Target, PmgR from Enterobacteriaceae: MWPFRRKYHYWLITFVTPTGGIRHVITRYRNKRLTLARILQAAIGEGLDTNCVVLPPSYLGKMTEAQANTEL

Starting nanobody: QWQLVESGGGLVQAGGSLRLSCTASGFFSGALGTGWYRQTAGNEREWVAFIFIDGALQYADSVKGRFTISRDNAKNTVYLQMNSLKPEDTAVYYCAARAIIRARIYSYWGQGTPVTVSS

In silico complex, binder last:
């Protein structure tokens, strides 16, 4: 238990832009749920203001930020 | 039939405040939230703030602490309270509703309300 490191649930979200470009976004949350609101939050945070297609998201697992920086 | 109408723009001195309003006419059942964007001549629209249907808020770093987004569901209206305004905030402000329907992101825009901040 000591020292404690916080873990998050990591998701890969893939957007296809109207011109066919592909954007991969890795996001993290305190619970495993990936809702439509969280997908839109990811798009907004990445500056994706155009009408994008959202491909099926991929769950990457629960890990610390240090683990994510090394493995993802 | 379904429209967003912005109001509240105008001329204000630096350090002043304005409140923008975005009123929806009609019903849009697929919206995940409503937000504000702004645009200066020759540039792309810049996201400013967003309020989700569940009440979650998101702000661009450039406006955090100065702008507050809020909603009055009874009036179908979203507000942007803009405090400590700077000349750099001068832009046409657009309201947008956004949704994800069958894996596509949709944005529905108002006509814009101009804001000028004089030094």
């Amino acid at each position: 238990m000591w020292p404690f490191r916080r873990k998050y649930h990591y998701w890969l979200i893939t957007f296809v832009t109207p011109t066919g470009g592909i954007r991969h976004v890795i996001t993290r949350y305190r619970n495993k749920r990936l809702t439509l609101a969280r997908i839109l939050q990811a798009a907004i945070g990445e500056g994706l203001d155009t009408n994008c297609v959202v491909l099926p998201p991929s769950y990457l697992g629960k890990m610390t930020e240090a683990q994510a920086n090394t493995e993802l | 039939q379904w429209q967003l109408v912005e109001s509240g723009g105008g001329l204000v001195q630096a350090g002043g405040s304005l409140r923008l309003s975005c009123t929806a006419s009609g019903f849009f059942s697929g919206a995940l939230g409503t937000g504000w964007y702004r645009q200066t001549a020759g540039n792309e629209r810049e996201w400013v703030a967003f309020i989700f249907i569940d009440g979650a808020l998101q702000y661009a770093d450039s406006v955090k602490g100065r702008f507050t987004i809020s909603r009055d569901n009874a009036k179908n209206t979203v507000y942007l309270q803009m405090n400590s305004l700077k000349p750099e905030d001068t832009a046409v402000y657009y309201c947008a509703a956004r949704a994800i329907i069958r894996a596509r992101i949709y944005s529905y825009w108002g006509q814009g309300t101009p804001v000028t901040v004089s030094s």

The site on PmgR combined helical residues (L36, A37, I39, L40, Q41, A43, I44, G45), strand residues (F15, N51, C52, V53, V54) and the loop residues D49 and T50. Numbering is sequential along each chain and follows no antibody scheme. All structures and binding outcomes here were predicted by computation, and none was measured.

## Design 1: positions 58 and 104

The short version for Q to V at position 58 with R to W at position 104: predicted binding was far worse than for the parent sequence, the best design so far. Binder Q58 in CDR2 had grazed target Q41, I44 and G45, and binder R104 in CDR3 had grazed target C52 and V53. Such light contacts did not explain the large loss.

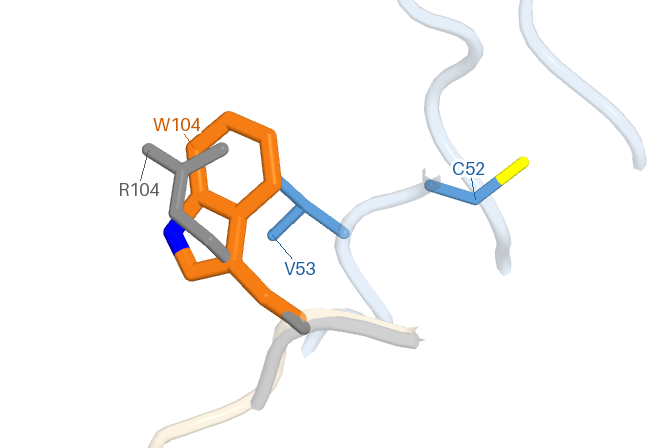
R to W at position 104 beside target C52 and V53, with the old side chain gray, the new one orange and target residues blue. Each close-up shows one of several predicted models, with close polar atoms joined by dashes; a bond that most other predictions lack is treated as absent in the text.

## Design 2: positions 58 and 103

After Q to E at position 58 and A to G at position 103, the binder showed a large loss in predicted affinity. A103 in CDR3 had shared a backbone hydrogen bond with target V54. Glycine may have loosened that pairing, or the new charge at 58 may have been unwelcome.

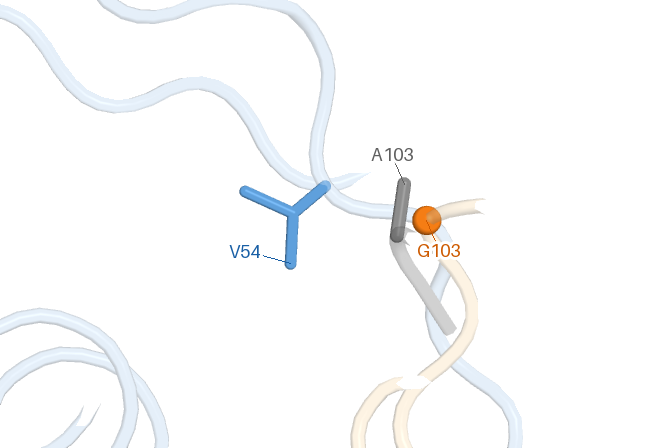
A to G at position 103 beside target V54.

## Design 3: positions 52 and 56

With F to G at position 52 and A to S at position 56, the target was expected to be held far more weakly. In CDR2, F52 had rested against target A37, L40 and Q41, while A56 only brushed Q41. Losing the ring was the likelier cause, though neither mutation was tested alone.

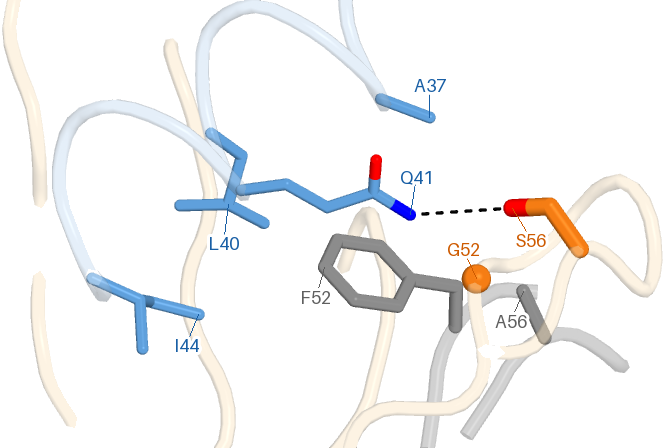
F to G at position 52 and A to S at position 56, near target A37, L40, Q41 and I44.

## Design 4: position 105

I to R at position 105 amounted to a severe downgrade to predicted binding. This CDR3 isoleucine had packed against target F15 and V54 while its backbone bonded to target C52. A long, charged side chain probably suited that nonpolar patch poorly.

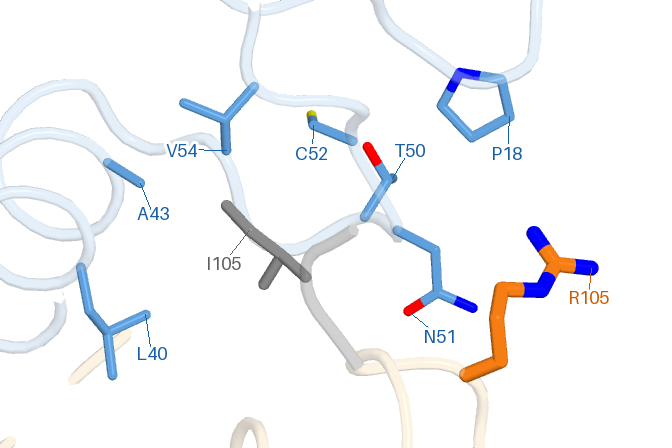
I to R at position 105, overlaid on the parent pose near target L40, C52 and V54.

## Design 5: positions 52 and 105

Consider F to E at position 52 with I to S at position 105, which greatly worsened modelled binding. Polar groups replaced hydrophobic ones against both the target helix and its strands, presumably weakening two patches at once.

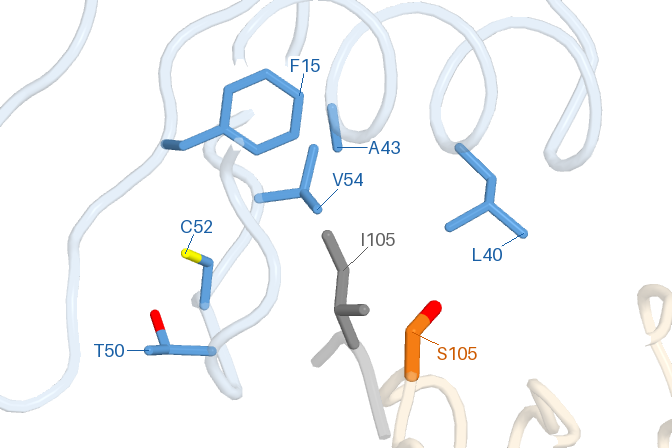
I to S at position 105, overlaid on the parent pose near target F15, C52 and V54.

## Design 6: position 107

In short, S to Y at position 107 gave far worse predicted binding. S107 in CDR3 had made a backbone hydrogen bond to target N51. Tyrosine may have been too bulky there, but no reliable complex emerged to confirm it.

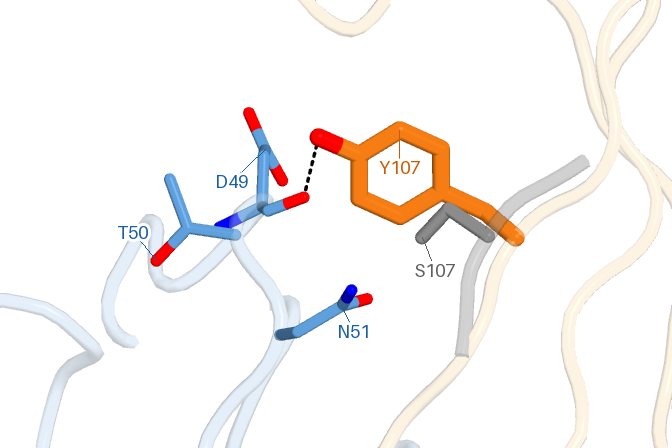
S to Y at position 107 beside target D49, T50 and N51.

## Design 7: positions 50 and 52

After F to Y at position 50 and F to R at position 52, computed affinity fell far below that of the parent sequence. Binder F50 had lain against target L40 and I44, sharing L40 with binder F52. Adding a hydroxyl and a charge probably disrupted this nonpolar cluster.

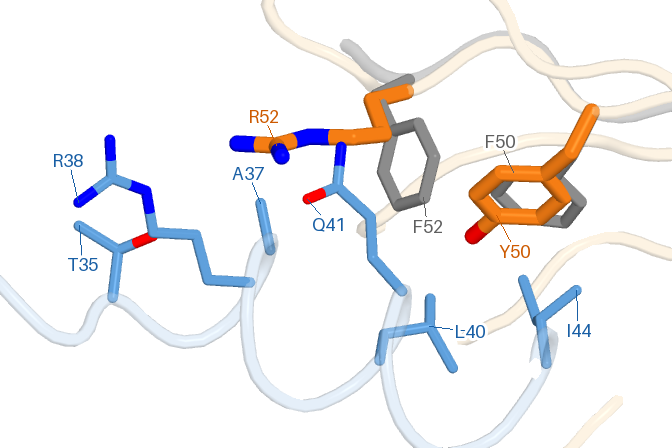
F to Y at position 50 and F to R at position 52, overlaid on the parent pose near target A37, L40 and I44.

## Design 8: positions 103 and 105

Given A to N at position 103 and I to V at position 105, the target was predicted to be held more weakly. Binder N103 kept the backbone bond to target V54. Binder V105 paired with the backbone of target N51 and C52 and leaned on C52, but lacked isoleucine's packing against F15 and V54. The shorter reach may explain the loss, although N103 could have contributed.

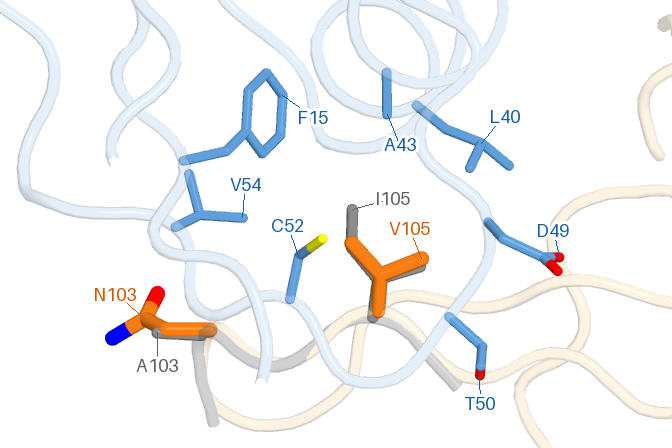
I to V at position 105 and A to N at position 103, near target F15, C52 and V54.

## Design 9: position 58

Q to Y at position 58 was a major downgrade to modelled binding. The glutamine had only skimmed target Q41, I44 and G45, so lost contacts explained little. A rigid ring may not have fitted beside the helix.

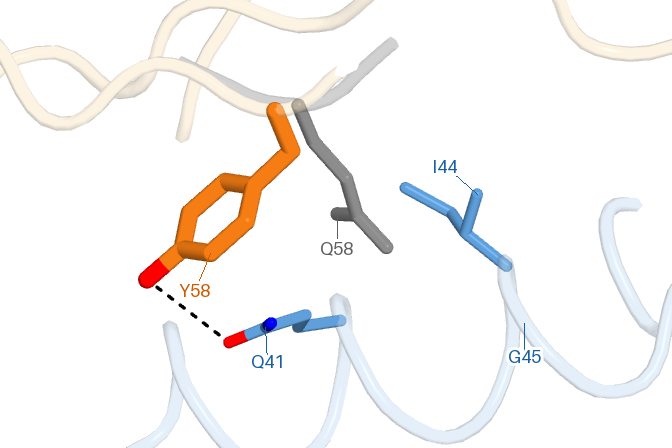
Q to Y at position 58 beside target Q41, I44 and G45.

## Design 10: position 52

Consider F to R at position 52 alone, which sharply worsened predicted binding. Arginine was therefore harmful even without the Y50 of design 7, plausibly because it could not reproduce the ring's fit against target A37, L40 and Q41.

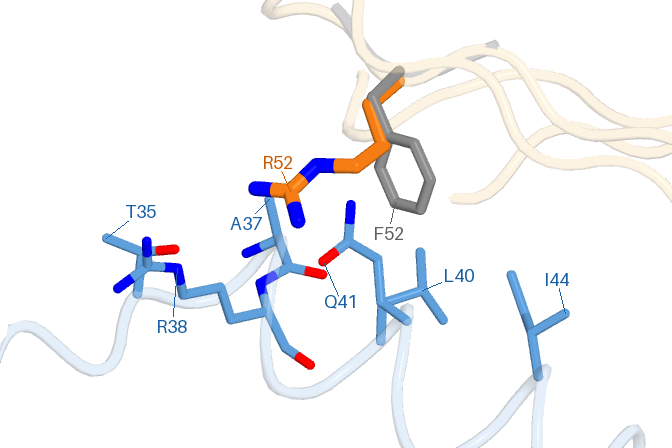
F to R at position 52, overlaid on the parent pose near target A37, R38, L40 and Q41.

## Design 11: positions 32 and 58

The short version for L to A at position 32 with Q to H at position 58: much worse computed binding. L32 in CDR1 had met target L36 and L40, which alanine was probably too short to cover. The histidine's share of the loss remained unknown.

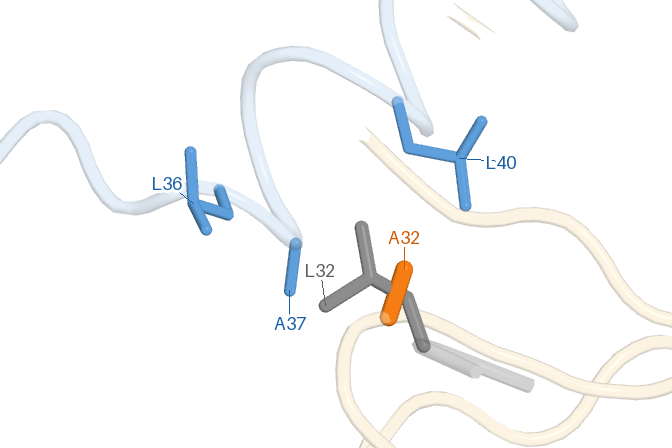
L to A at position 32 beside target L36, A37 and L40.

## Design 12: position 100

After I to L at position 100, the binder lost predicted affinity and could not be placed reliably. I100 in CDR3 had nestled against target L36, I39 and L40. Leucine has the same size but branches differently, suggesting that shape mattered here.

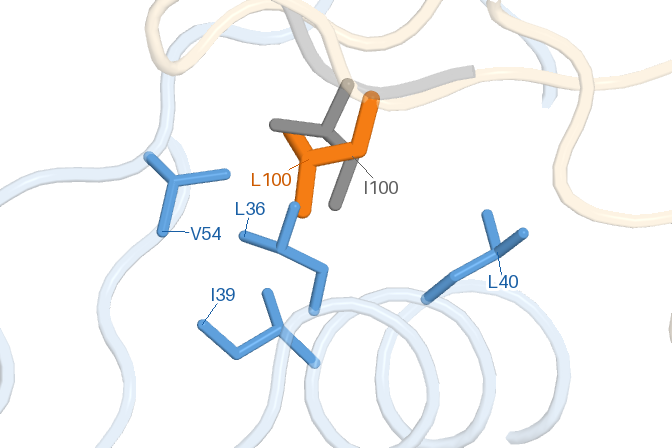
I to L at position 100 beside target L36, I39, L40 and V54.

## Design 13: position 105

With I to Q at position 105, the modelled hold on the target was far weaker. Even an uncharged polar side chain seemed a poor substitute against target F15 and V54. The starting nanobody remained the parent sequence.

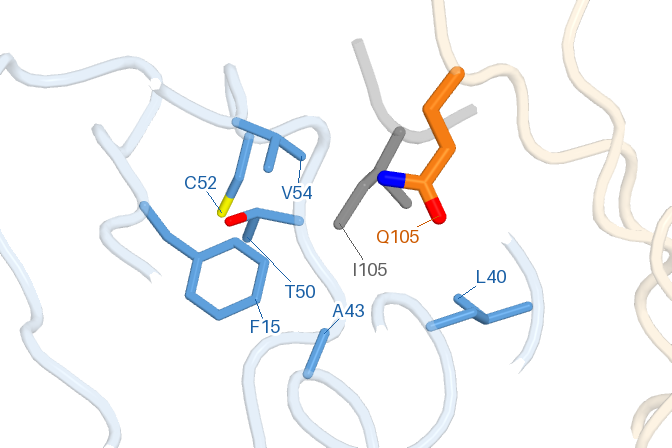
I to Q at position 105, overlaid on the parent pose near target F15, C52 and V54.

## Design 14: position 56

A to V at position 56 was an upgrade to predicted binding and was carried forward. Like alanine, valine only brushed target Q41, but nearby binder Q58 now packed against that residue. The branched side chain may have helped settle CDR2 on the helix.

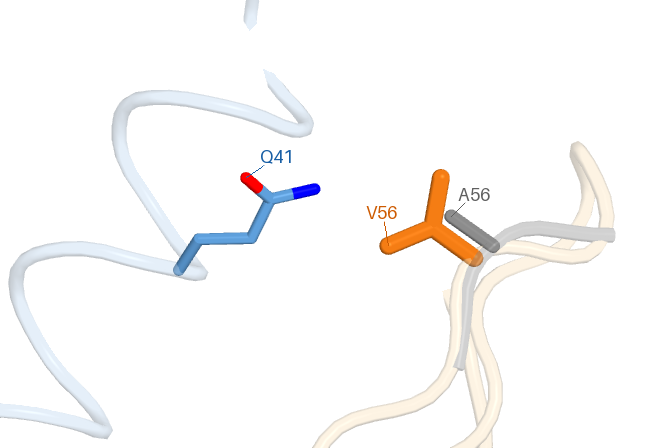
A to V at position 56 beside target Q41.

## Design 15: position 52

Consider F to W at position 52, which left computed binding far below that of the new parent sequence. F52 had pressed against target L40 and Q41. Tryptophan is also aromatic, so its larger size or different shape was the probable obstacle.

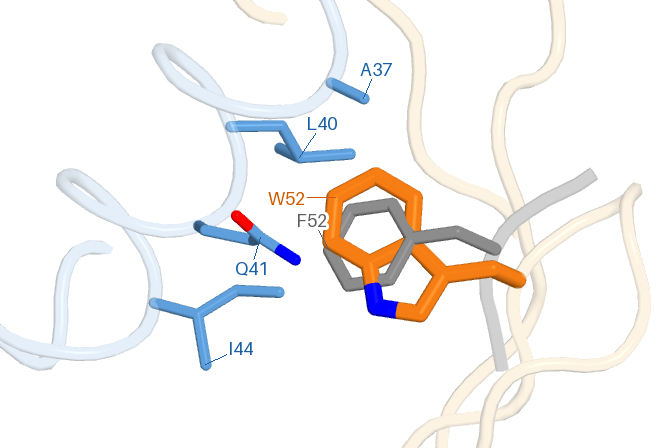
F to W at position 52 beside target A37, L40, Q41 and I44.

## Design 16: position 33

In short, G to A at position 33 gave better predicted binding and joined V56 in the parent sequence. This CDR1 glycine had made no consistent contact, whereas alanine just reached target L40. Binder W47, in the framework, gained a hydrogen bond to the backbone of target I44. Binder Q58 gained one to the backbone of target Q41 and also packed against I44. The methyl group may have steadied the binder's surface by restricting its backbone.

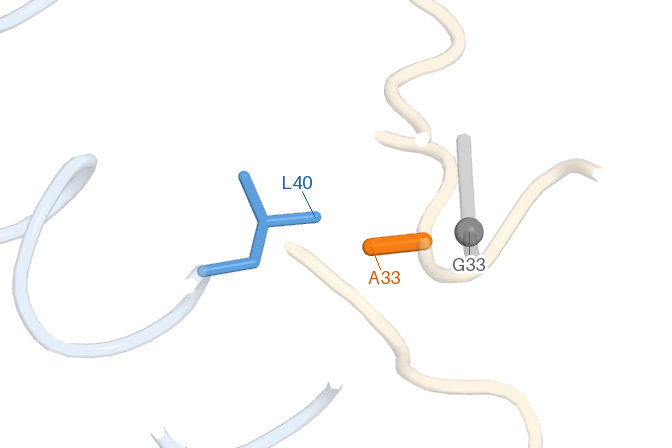
G to A at position 33 beside target L40.

## Design 17: positions 58 and 98

After Q to L at position 58 and R to Y at position 98, predicted affinity dropped. Binder L58 still touched target Q41 but lost the hydrogen bond to it and the contact with I44. In CDR3, Y98 kept arginine's packing against target L40 and I44, but not its contact with D49 or its bonds to the L48 and T50 backbone.

Elsewhere, binder W47 lost its bond to target I44, binder Y37 left target D49, and binder S107 bonded to target T50 instead of N51. Either mutation could have been responsible.

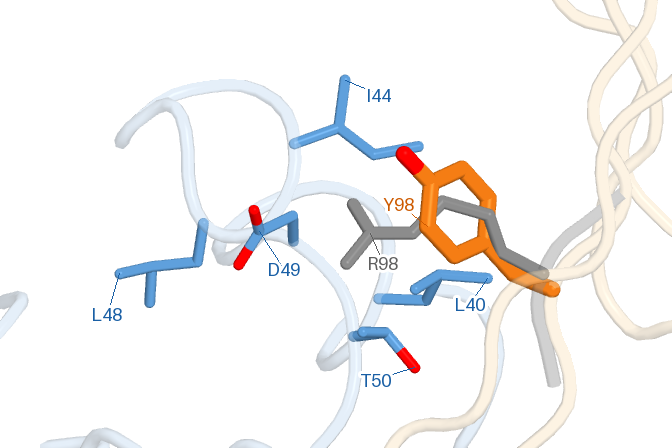
R to Y at position 98 beside target L40, I44, L48, D49 and T50.

## Design 18: positions 52 and 58

With F to H at position 52 and Q to Y at position 58, the target was expected to be held much more loosely. Histidine offered target A37 and L40 a smaller, more polar ring, and tyrosine removed the amide beside target Q41. Tyrosine had already fared badly alone, so histidine's effect was uncertain.

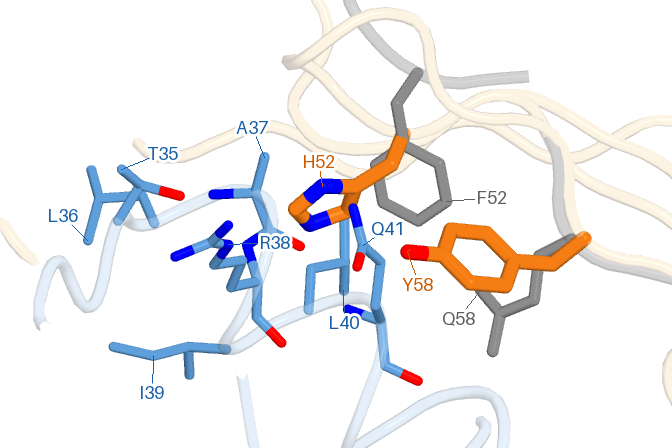
F to H at position 52 and Q to Y at position 58, overlaid on the parent pose near target A37, L40 and Q41.

## Design 19: positions 31 and 98

A to I at position 31 with R to L at position 98 was an upgrade to modelled binding, and both were kept. Neither residue at 31, in CDR1, made a lasting target contact. Binder L98 retained the packing against target L40 and I44 while giving up arginine's contacts with L48, D49 and T50.

Binder R104 gained packing and a hydrogen bond at target N51, and binder I105 shifted from target V54 to D49. Binder Y37 and Q58 lost contact with target D49 and I44, respectively. Leucine may have matched the nonpolar helix face better, but neither mutation was isolated.

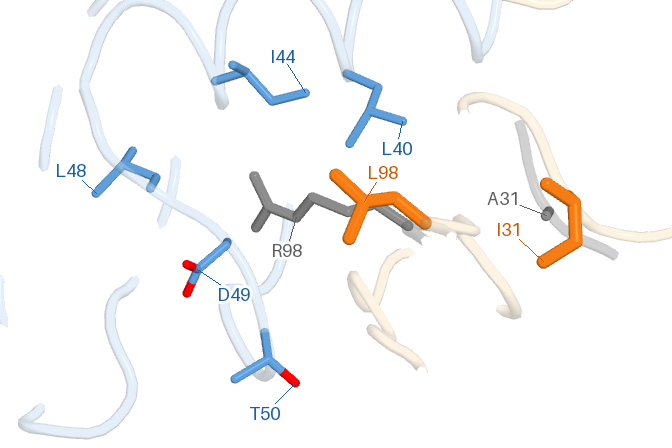
R to L at position 98 and A to I at position 31, with target L40, I44, L48, D49 and T50.

## The best design

Design 19 was the best overall, with far better predicted binding than the start and a confidently modelled interface. It carried the new residues I31, A33, V56 and L98.

Final sequence: QWQLVESGGGLVQAGGSLRLSCTASGFFSGILATGWYRQTAGNEREWVAFIFIDGVLQYADSVKGRFTISRDNAKNTVYLQMNSLKPEDTAVYYCAALAIIRARIYSYWGQGTPVTVSS

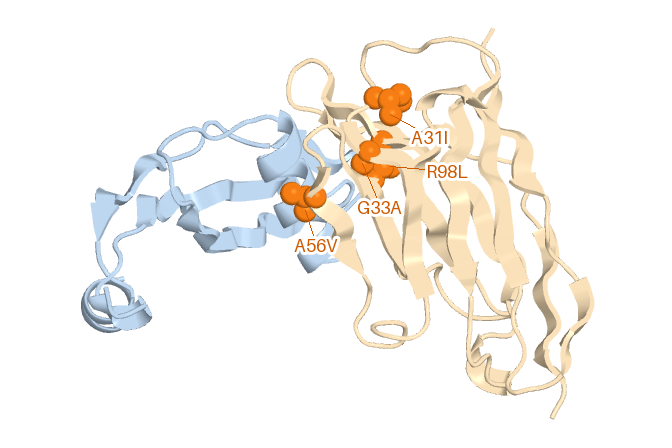
The final complex, with PmgR pale blue, the nanobody pale orange and side chains that differ from the start as orange spheres.

## What PmgR wants from a binder

The predictions favored a closely fitted hydrophobic surface over target L36, I39, L40 and I44, supplied by binder L32, W47, F50, F52, L98 and I100. Beside it, they preferred alanine to glycine at 33 and valine to alanine at 56, with binder D54 and Q58 hydrogen bonding to target Q41. In CDR3, they favored backbone pairing of A103 and I105 with the target strand from N51 to V54, supported by R104 and a small S107.

They disfavored polar or charged residues at 105, arginine or tryptophan at 52, leucine at 100, and tyrosine at 58 or 107. Every design that replaced binder F52, Q58 or I105 was predicted to bind worse, although many of those also carried a second mutation.